Substitutions in a nanobody modelled against TraN

Target, bacterial conjugal transfer protein TraN (possibly a single domain): MCHYVGTYCTEKWALIGCVQSKKVYCCFNSKLARIINEQGRNQLQSFQPDMWGVPENPVCRGFTPEEFQMLDFSKIDLTEFFNDIKSNLPLPADVKQGAEQKIYDYYQNVQ

Starting nanobody: EVQLQASGGGLVQAGGSLRLSCAASGSTSNIAQRAWYRQSPGKERELVAKSSKGGTEYADSVKGRFTISNDAAKNTVDLQMNSLKPEDTAVYYCNARTRVYFGAFYIRYDVWGQGTQVTVSS

The predicted pose of the binder on its target:
């Protein structure tokens, strides 16, 4: 459940070049949190112009309550999340509504 | 920061053995996983072996021949390579994965050192 931010060289030697590098990821405790951040950050000016920062200084934070209230969840594609739960079983409407409520509750409770 | 230094590569005849060593320094208490990868010319880098609190994992092509071991006192992770084959010829890279937590979110760093060449002649 990680979003790739980038790779950078942390140590160079003459003639050889880069001898140590880092790959940097912003990671979430659930796939749902990743999806909302990947699609939701694009909706908010507070994350512009570099939504995730740069690998030397990544922006691996959640939404403030104000930012979360500004999100348009109708523009967030949750297909990946629902496919992972039960690809061979239909999801009832109350499960989908419950998932949306858990998303909302999660971000209201994050300090 | 975590810094990695790999050593122990070289030239060996088929059927021989080599031991690779990867020393870690700096903020080593945040290391969640240590691993060895390899890359042959024209191929993508592949996992050889990894070690974490959840145990060890090996590529199928090296099971029974390679052993990854951790020495916490030296902050090293070694790869013992036995019964070497020409197919094992590659640049071997050690890697450490670290995590920095911020409640429900964390930053994952995959730290990569310089590779060490292993050449197995027939």
């Amino acid at each position: 459940m990680c979003h790739y931010v980038g790779t950078y060289c942390t140590e160079k030697w003459a003639l050889i070049g880069c001898v140590q590098s880092k790959k940097v990821y912003c990671c979430f405790n659930s796939k749902l949190a990743r999806i909302i951040n990947e699609q939701g950050r694009n909706q908010l000016q507070s994350f512009q112009p570099d939504m995730w920062g740069v690998p030397e200084n990544p922006v691996c934070r959640g939404f403030t309550p104000e930012e979360f209230q500004m999100l348009d969840f109708s523009k967030i594609d949750l297909t990946e999340f629902f496919n992972d739960i039960k690809s061979n079983l239909p999801l009832p409407a109350d499960v989908k509504q419950g998932a949306e409520q858990k998303i909302y509750d999660y971000y209201q409770n994050v300090q | 920061e975590v810094q990695l230094q790999a050593s122990g590569g070289g030239l060996v005849q088929a059927g021989g053995s080599l031991r690779l060593s990867c020393a870690a320094s700096g903020s080593t208490s945040n290391i969640a996983q240590r691993a060895w990868y390899r890359q042959s010319p024209g191929k993508e880098r592949e996992l050889v072996a990894k070690s974490s609190k959840g145990g060890t994992e090996y590529a199928d092509s090296v099971k029974g021949r390679f052993t990854i071991s951790n020495d916490a006192a030296k902050n090293t992770v070694d790869l013992q390579m036995n019964s070497l084959k020409p197919e094992d010829t590659a640049v071997y890279y050690c890697n450490a994965r670290t995590r920095v937590y911020f409640g429900a979110f964390y930053i994952r760093y995959d730290v990569w050192g310089q590779g060490t060449q292993v050449t197995v002649s027939s």

The site centred on the target strand from Val19 to Phe28. The nanobody's third hypervariable loop, CDR3, and the framework following it ran along this strand, hydrogen-bonded backbone to backbone. Binder Phe105 and Ile107 also reached a target loop spanning Pro58 to Gly62.

None of these nanobodies was made or assayed; all structures and binding effects were computed. Each trial altered the best design so far, called the template. Numbering is sequential along each chain, without an antibody scheme, and substitutions are in the binder's CDR3 unless noted.

Trial 1. With leucine in place of Phe105, histidine in place of Tyr106 and glutamate in place of Asp110, computed binding fell sharply. Phe105 had rested on target Phe28 and Gly62, while Tyr106 and Asp110 had paired with the backbone of target Cys27 and Lys23. The variant could not be placed reliably, and no single substitution could be blamed. The starting design remained the template.

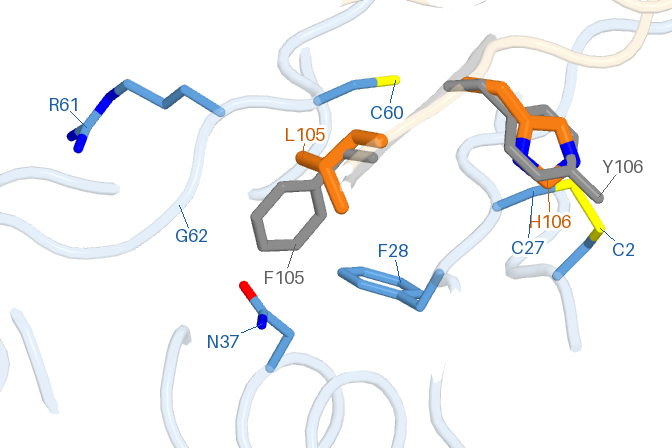
Leucine in place of Phe105 and histidine in place of Tyr106 near target Cys27, Phe28 and Gly62, with old side chains gray, new ones orange and target residues blue. Throughout, dashed lines are the polar contacts of just the one model drawn; the text counts only contacts that most of the models share.

Trial 2. Leucine in place of Phe102, glutamate in place of Asp110 and isoleucine in place of Val111 were together predicted to bind more tightly. Glu110 kept the backbone bond to target Lys23 and added contact with target Tyr25, plausibly through its extra methylene. Leu102 grazed target Cys60, where phenylalanine had made no lasting contact, and Ile111 lay against target Gln20 and Lys22 as valine had. This variant became the template.

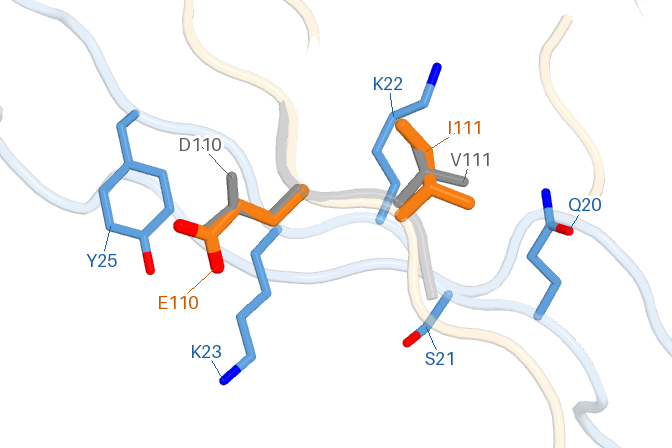
Glutamate in place of Asp110 and isoleucine in place of Val111, beside target Gln20, Lys22, Lys23 and Tyr25.

Trial 3. Arginine in place of Tyr106, with isoleucine in place of Tyr109, ranked lower. Arg106 preserved the contacts with target Cys27, but Ile109 touched only target Lys22, whereas tyrosine had also covered Val24. Binder Ile107 lost target Pro58, although Phe105 gained Cys60. Reduced nonpolar coverage may have been the cost, but the substitutions were not separated. Neither was kept.

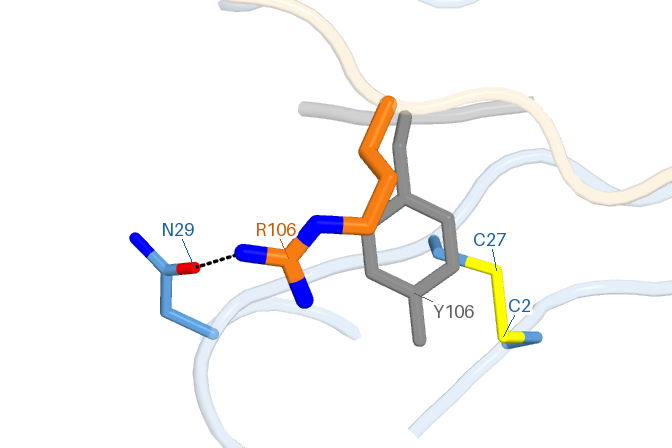
Arginine in place of Tyr106, near target Cys2, Cys27 and Asn29.

Trial 4. Tryptophan in place of Phe105 and leucine in place of Ile111 left computed binding about level. The larger ring added target Ala33 to its contacts with Phe28, Arg61 and Gly62, while Leu111 held target Lys22 but lost Gln20. These effects may have cancelled, or both may have been minor. The template stood.

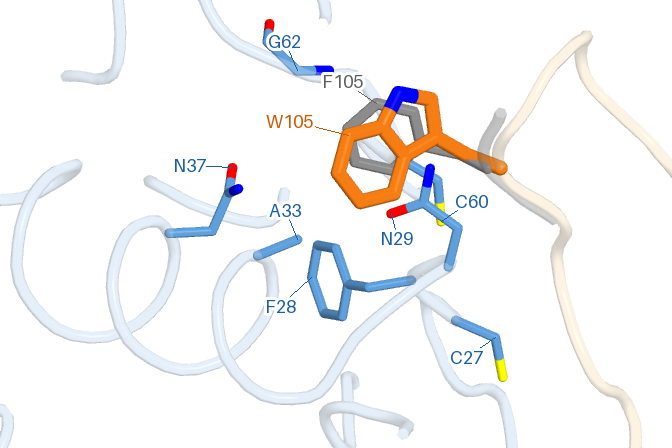
Tryptophan in place of Phe105, among target Phe28, Ala33 and Gly62.

Trial 5. Given proline in place of Ala104 and glutamine in place of Ile111, the nanobody was more likely to bind, by the model. Isoleucine had only leaned on target Gln20 and Lys22; the new amide hydrogen-bonded to target Thr10, Gln20 and the backbone of Ser21, apparently suiting this polar patch. Pro104 brushed target Asn29 and may have stiffened the loop. In the binder framework, Gln3 gained a hydrogen bond to target Glu11, and Val2 lost its bond to Gln20. Both substitutions entered the template.

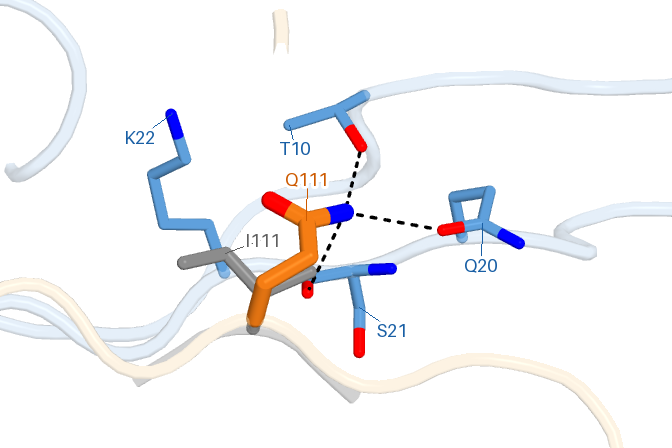
Glutamine in place of Ile111, with target Thr10, Gln20, Ser21 and Lys22.

Trial 6. Histidine in place of Arg99, phenylalanine in place of Leu102 and glutamate in place of Gln111 ranked far lower. Glu111 formed a salt bridge with target Lys22 and still bonded to Gln20, but gave up Thr10 and Ser21, perhaps because a carboxylate cannot donate hydrogen bonds as an amide can. Phe102 lost target Cys60, and the bond from binder Gln3 to target Glu11 disappeared. Position 99 had no lasting target contact either way, though an indirect effect remained possible. All three were discarded.

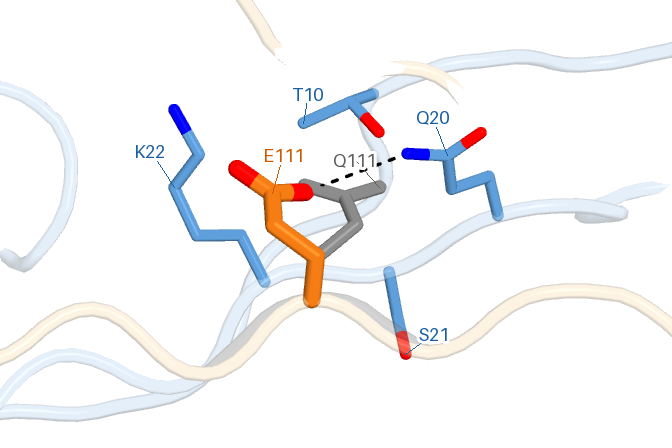
Glutamate in place of Gln111, facing target Thr10, Gln20, Ser21 and Lys22.

Trial 7. Serine in place of Lys53 in CDR2, isoleucine in place of Leu102 and leucine in place of Phe105 made little difference to computed binding. Position 53 stayed clear of the target, and Ile102 met target Cys60 as leucine had. Leu105 retained target Phe28 and Arg61 but not Gly62. The interface was thus largely preserved, and the template was unchanged.

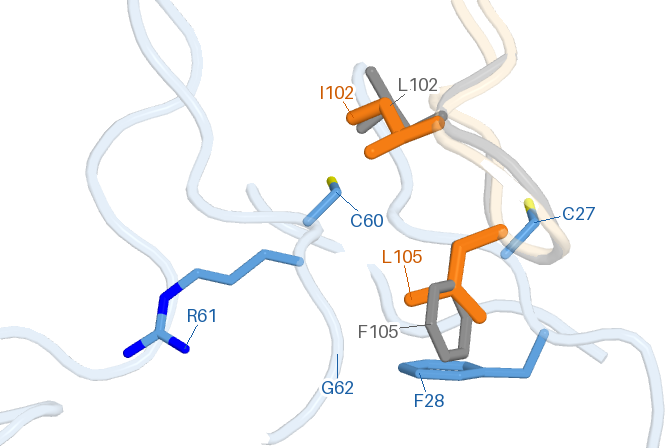
Leucine in place of Phe105 and isoleucine in place of Leu102, near target Phe28, Cys60 and Arg61.

Trial 8. Aspartate in place of Glu110 made the nanobody much less likely to bind, by the model. Glutamate had paired with the backbone of target Lys23 and lain against Tyr25; with aspartate, no dependable arrangement emerged. Since the charge was the same, side-chain reach probably mattered, although the starting design had docked with aspartate here. Glu110 stayed.

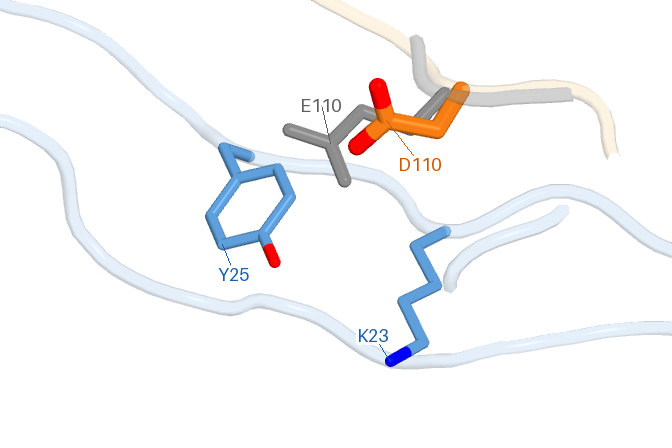
Aspartate in place of Glu110, overlaid on the template's pose beside target Lys23 and Tyr25.

Trial 9. With leucine in place of Phe105 as the sole substitution, computed binding went up. Leucine kept target Phe28 but exchanged Arg61 and Gly62 for Asn37, in a helix, and Cys60. The backbones of binder Gly103 and Pro104 gained hydrogen bonds to target Asn29, suggesting that the loop had settled differently. The same leucine had brought neither these bonds nor a gain in trial 7, so its effect seemed to depend on the accompanying residues. It was carried into the template.

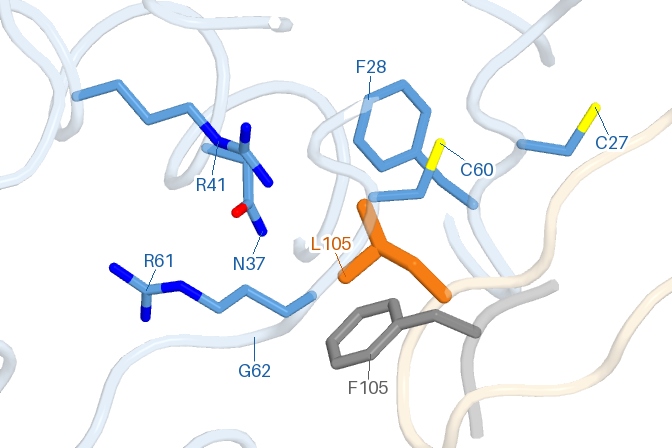
Leucine in place of Phe105, among target Phe28, Asn37, Cys60 and Arg61.

Trial 10. Histidine in place of Arg108 was predicted to bind more weakly. Both residues paired with the backbone of target Tyr25 and lay against Tyr25 and Cys27, so the contacts did not explain the decline. A long, flexible side chain may fit this surface better than a short ring. Arg108 was retained.

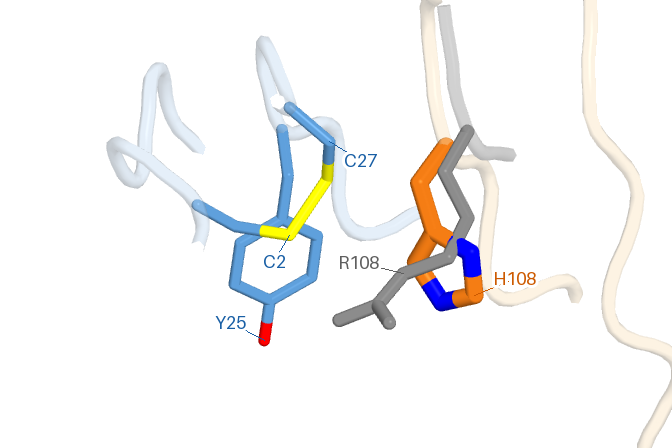
Histidine in place of Arg108, next to target Cys2, Tyr25 and Cys27.

Trial 11. Isoleucine in place of Gln111 sent computed binding down. Hydrogen bonds to target Thr10, Gln20 and Ser21 gave way to simple packing against Gln20 and Lys22. Binder Gly103 and Pro104 also lost their bonds to target Asn29, although Val2 regained its bond to Gln20. This isolated reversal supported a contribution from glutamine in trial 5, probably through its polar contacts. The template kept Gln111.

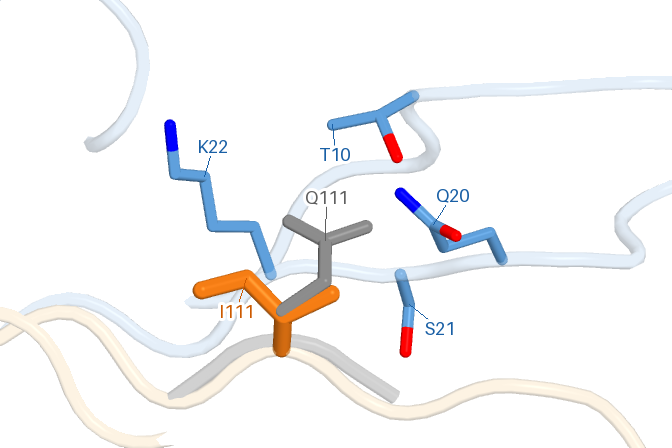
Isoleucine in place of Gln111, beside target Thr10, Gln20, Ser21 and Lys22.

Trial 12. A variant with alanine in place of Pro104 and histidine in place of Tyr106 ranked far lower. Ala104 still bonded to target Asn29 but lacked proline's contact with the target's own Gln111, and binder Gly103 let go of Asn29. His106 kept the contacts with target Cys27. These modest changes hardly accounted for the drop. Histidine at 106 had also featured in trial 1, which cast suspicion on it without isolating it. The pair was dropped.

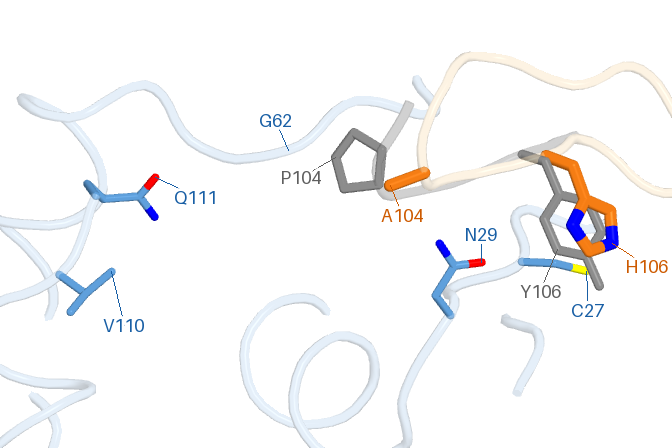
Alanine in place of Pro104 and histidine in place of Tyr106, near target Cys27, Asn29 and Gln111.

Trial 13. Phenylalanine in place of Tyr106, combined with glycine in place of Arg108, was predicted to bind much more weakly. Backbone pairing survived at both positions, but glycine had no side chain to cover target Tyr25 and Cys27, and may have loosened the binder strand. The bonds to target Asn29 vanished, and binder Leu105 shifted from target Cys60 to Arg61. Any cost of removing tyrosine's hydroxyl could not be judged separately. Neither substitution was adopted.

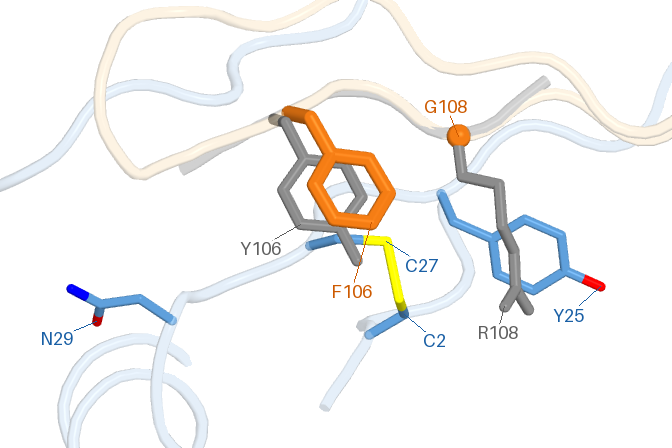
Phenylalanine in place of Tyr106 and glycine in place of Arg108, with target Tyr25, Cys27 and Asn29.

Trial 14. Proline in place of Gly103 ranked about the same as the template. Glycine's backbone bond to target Asn29 was lost and nothing replaced it, suggesting that the bond was dispensable or that added rigidity made up for it. Gly103 remained.

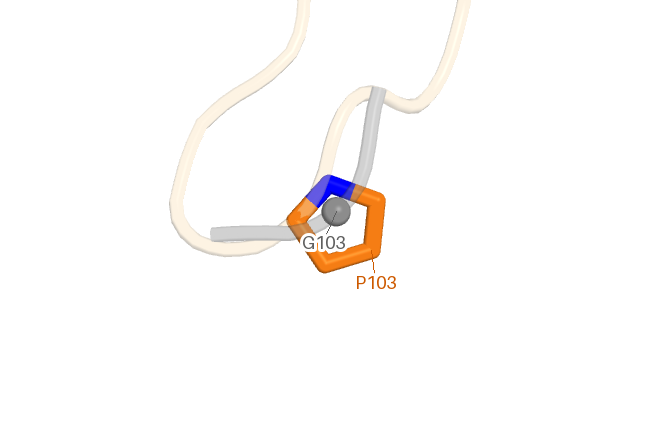
Proline in place of Gly103, with no target residue near enough to be drawn.

Trial 15. With arginine in place of Pro104, asparagine in place of Leu105 and leucine in place of Arg108, computed binding hardly moved. Arg104 lay against target Asn29, while Asn105 kept target Phe28 and hydrogen-bonded to the backbone of Cys60. Binder Gly103 lost target Asn29, and Glu110 lost Tyr25. Leu108 reproduced arginine's contacts with target Tyr25 and Cys27, suggesting that aliphatic packing could serve there, at least in this combination. The template was not replaced.

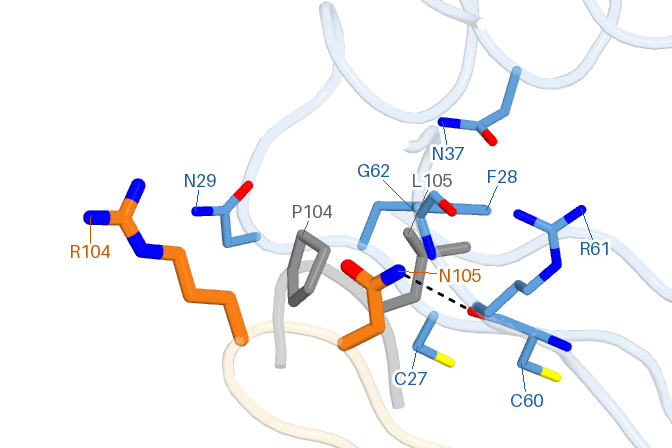
Asparagine in place of Leu105 and arginine in place of Pro104, near target Phe28, Asn29 and Cys60.

Trial 16. Tyrosine in place of Leu105 was about as likely to bind, by the model. The ring spread over target Phe28, Asn29, Ala33, Arg61 and Gly62 but left Asn37 and Cys60, and the neighbouring backbone bonds to Asn29 were lost. Broader contact brought no net benefit, so leucine stayed.

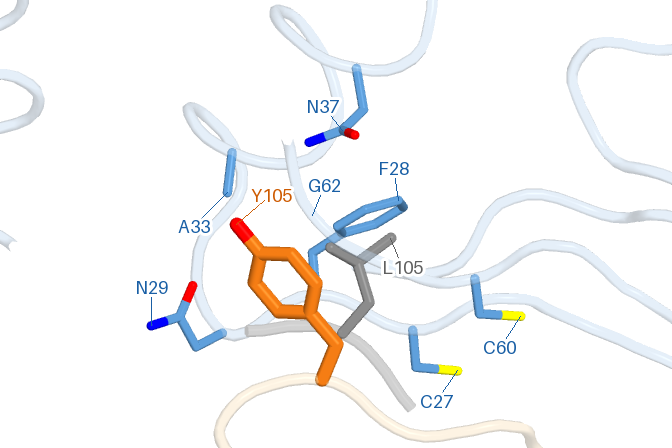
Tyrosine in place of Leu105, among target Phe28, Asn29, Ala33 and Gly62.

Trial 17. Glycine in place of Leu105 left the ranking essentially unchanged. Packing against target Phe28, Asn37 and Cys60 dwindled to faint contact with Cys27, Phe28 and Asn29. Leucine's packing therefore seemed inessential, and an unlikely sole explanation for trial 9. The template was left as it was.

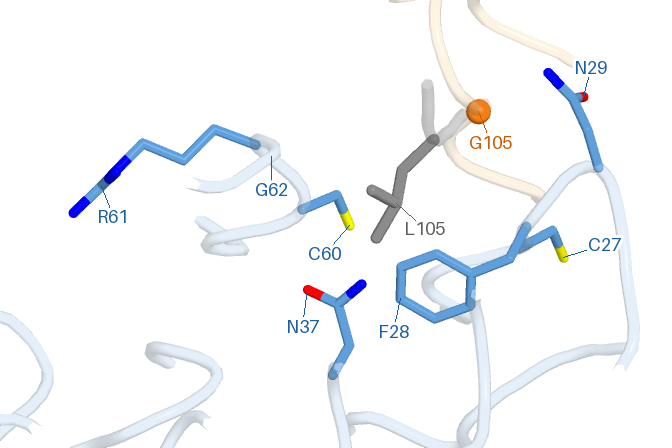
Glycine in place of Leu105, near target Cys27, Phe28 and Asn29.

Trial 18. Computed binding dropped steeply with arginine in place of Tyr109 and arginine in place of Glu110. The original residues had contacted the target from Lys22 to Tyr25, whereas the variant found no convincing position. Added positive charge beside target Lys22 and Lys23 was a plausible cause, as was lost packing. Both substitutions were set aside.

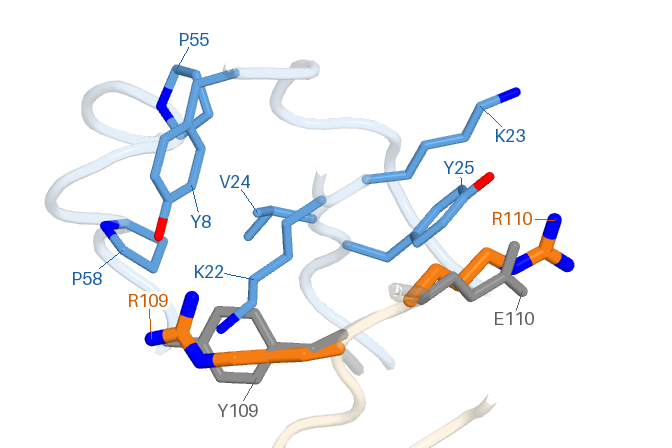
Arginine in place of both Tyr109 and Glu110, overlaid on the template's pose by target Lys22, Lys23, Val24 and Tyr25.

Trial 19. Lysine in place of Tyr109 was predicted to bind far more weakly. Tyrosine had covered target Lys22 and Val24, and its replacement alone was enough to leave the complex without a reliable model. Lysine probably offered valine a poorer surface while bringing like charges together. Tyr109 was kept.

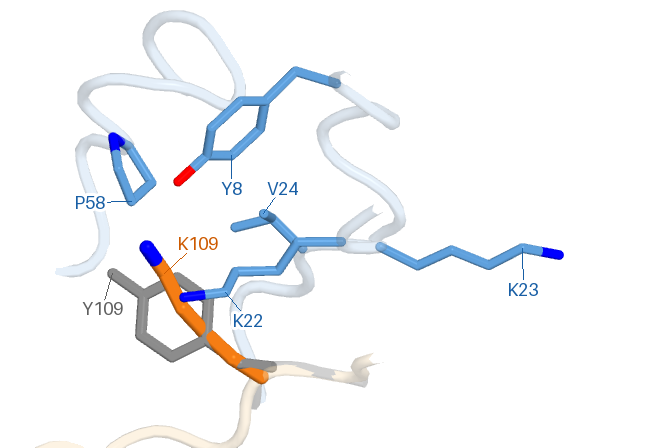
Lysine in place of Tyr109, overlaid on the template's pose near target Lys22, Val24 and Pro58.

The best design overall was that of trial 9, which differed from the start by Leu102, Pro104, Leu105, Glu110 and Gln111. It ranked far higher than the starting nanobody, and its interface was predicted with moderate confidence.

Final nanobody: EVQLQASGGGLVQAGGSLRLSCAASGSTSNIAQRAWYRQSPGKERELVAKSSKGGTEYADSVKGRFTISNDAAKNTVDLQMNSLKPEDTAVYYCNARTRVYLGPLYIRYEQWGQGTQVTVSS

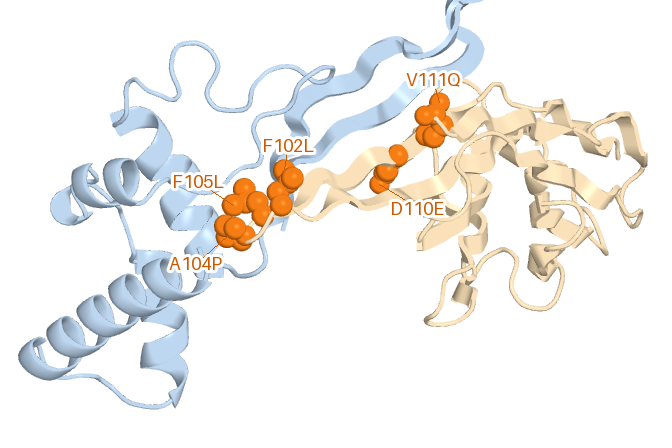
The whole final complex, with the target pale blue, the binder pale orange and side chains that differ from the start as orange spheres.

Against this target, the predictions favored a binder strand paired with the backbone from target Val19 to Cys27, with the clearest side-chain preferences at binder positions 108 to 111. They favored arginine at 108 over target Tyr25 and Cys27, with leucine a possible alternative; tyrosine at 109 over Lys22 and Val24; glutamate at 110, long enough to reach Tyr25; and glutamine at 111, hydrogen-bonding to Thr10, Gln20 and Ser21. Tyrosine at 106 also appeared worth keeping, although it was never changed alone. Positions 102 to 105 seemed more forgiving: leucine at 105 outranked phenylalanine, yet tyrosine and glycine did about as well as leucine.

The predictions argued against histidine at 108, lysine at 109, aspartate at 110 and isoleucine at 111. On the weaker evidence of combined substitutions, they also disfavored histidine at 106, glycine at 108, arginine at 109 and 110 beside the target's lysines, and glutamate at 111 despite its salt bridge.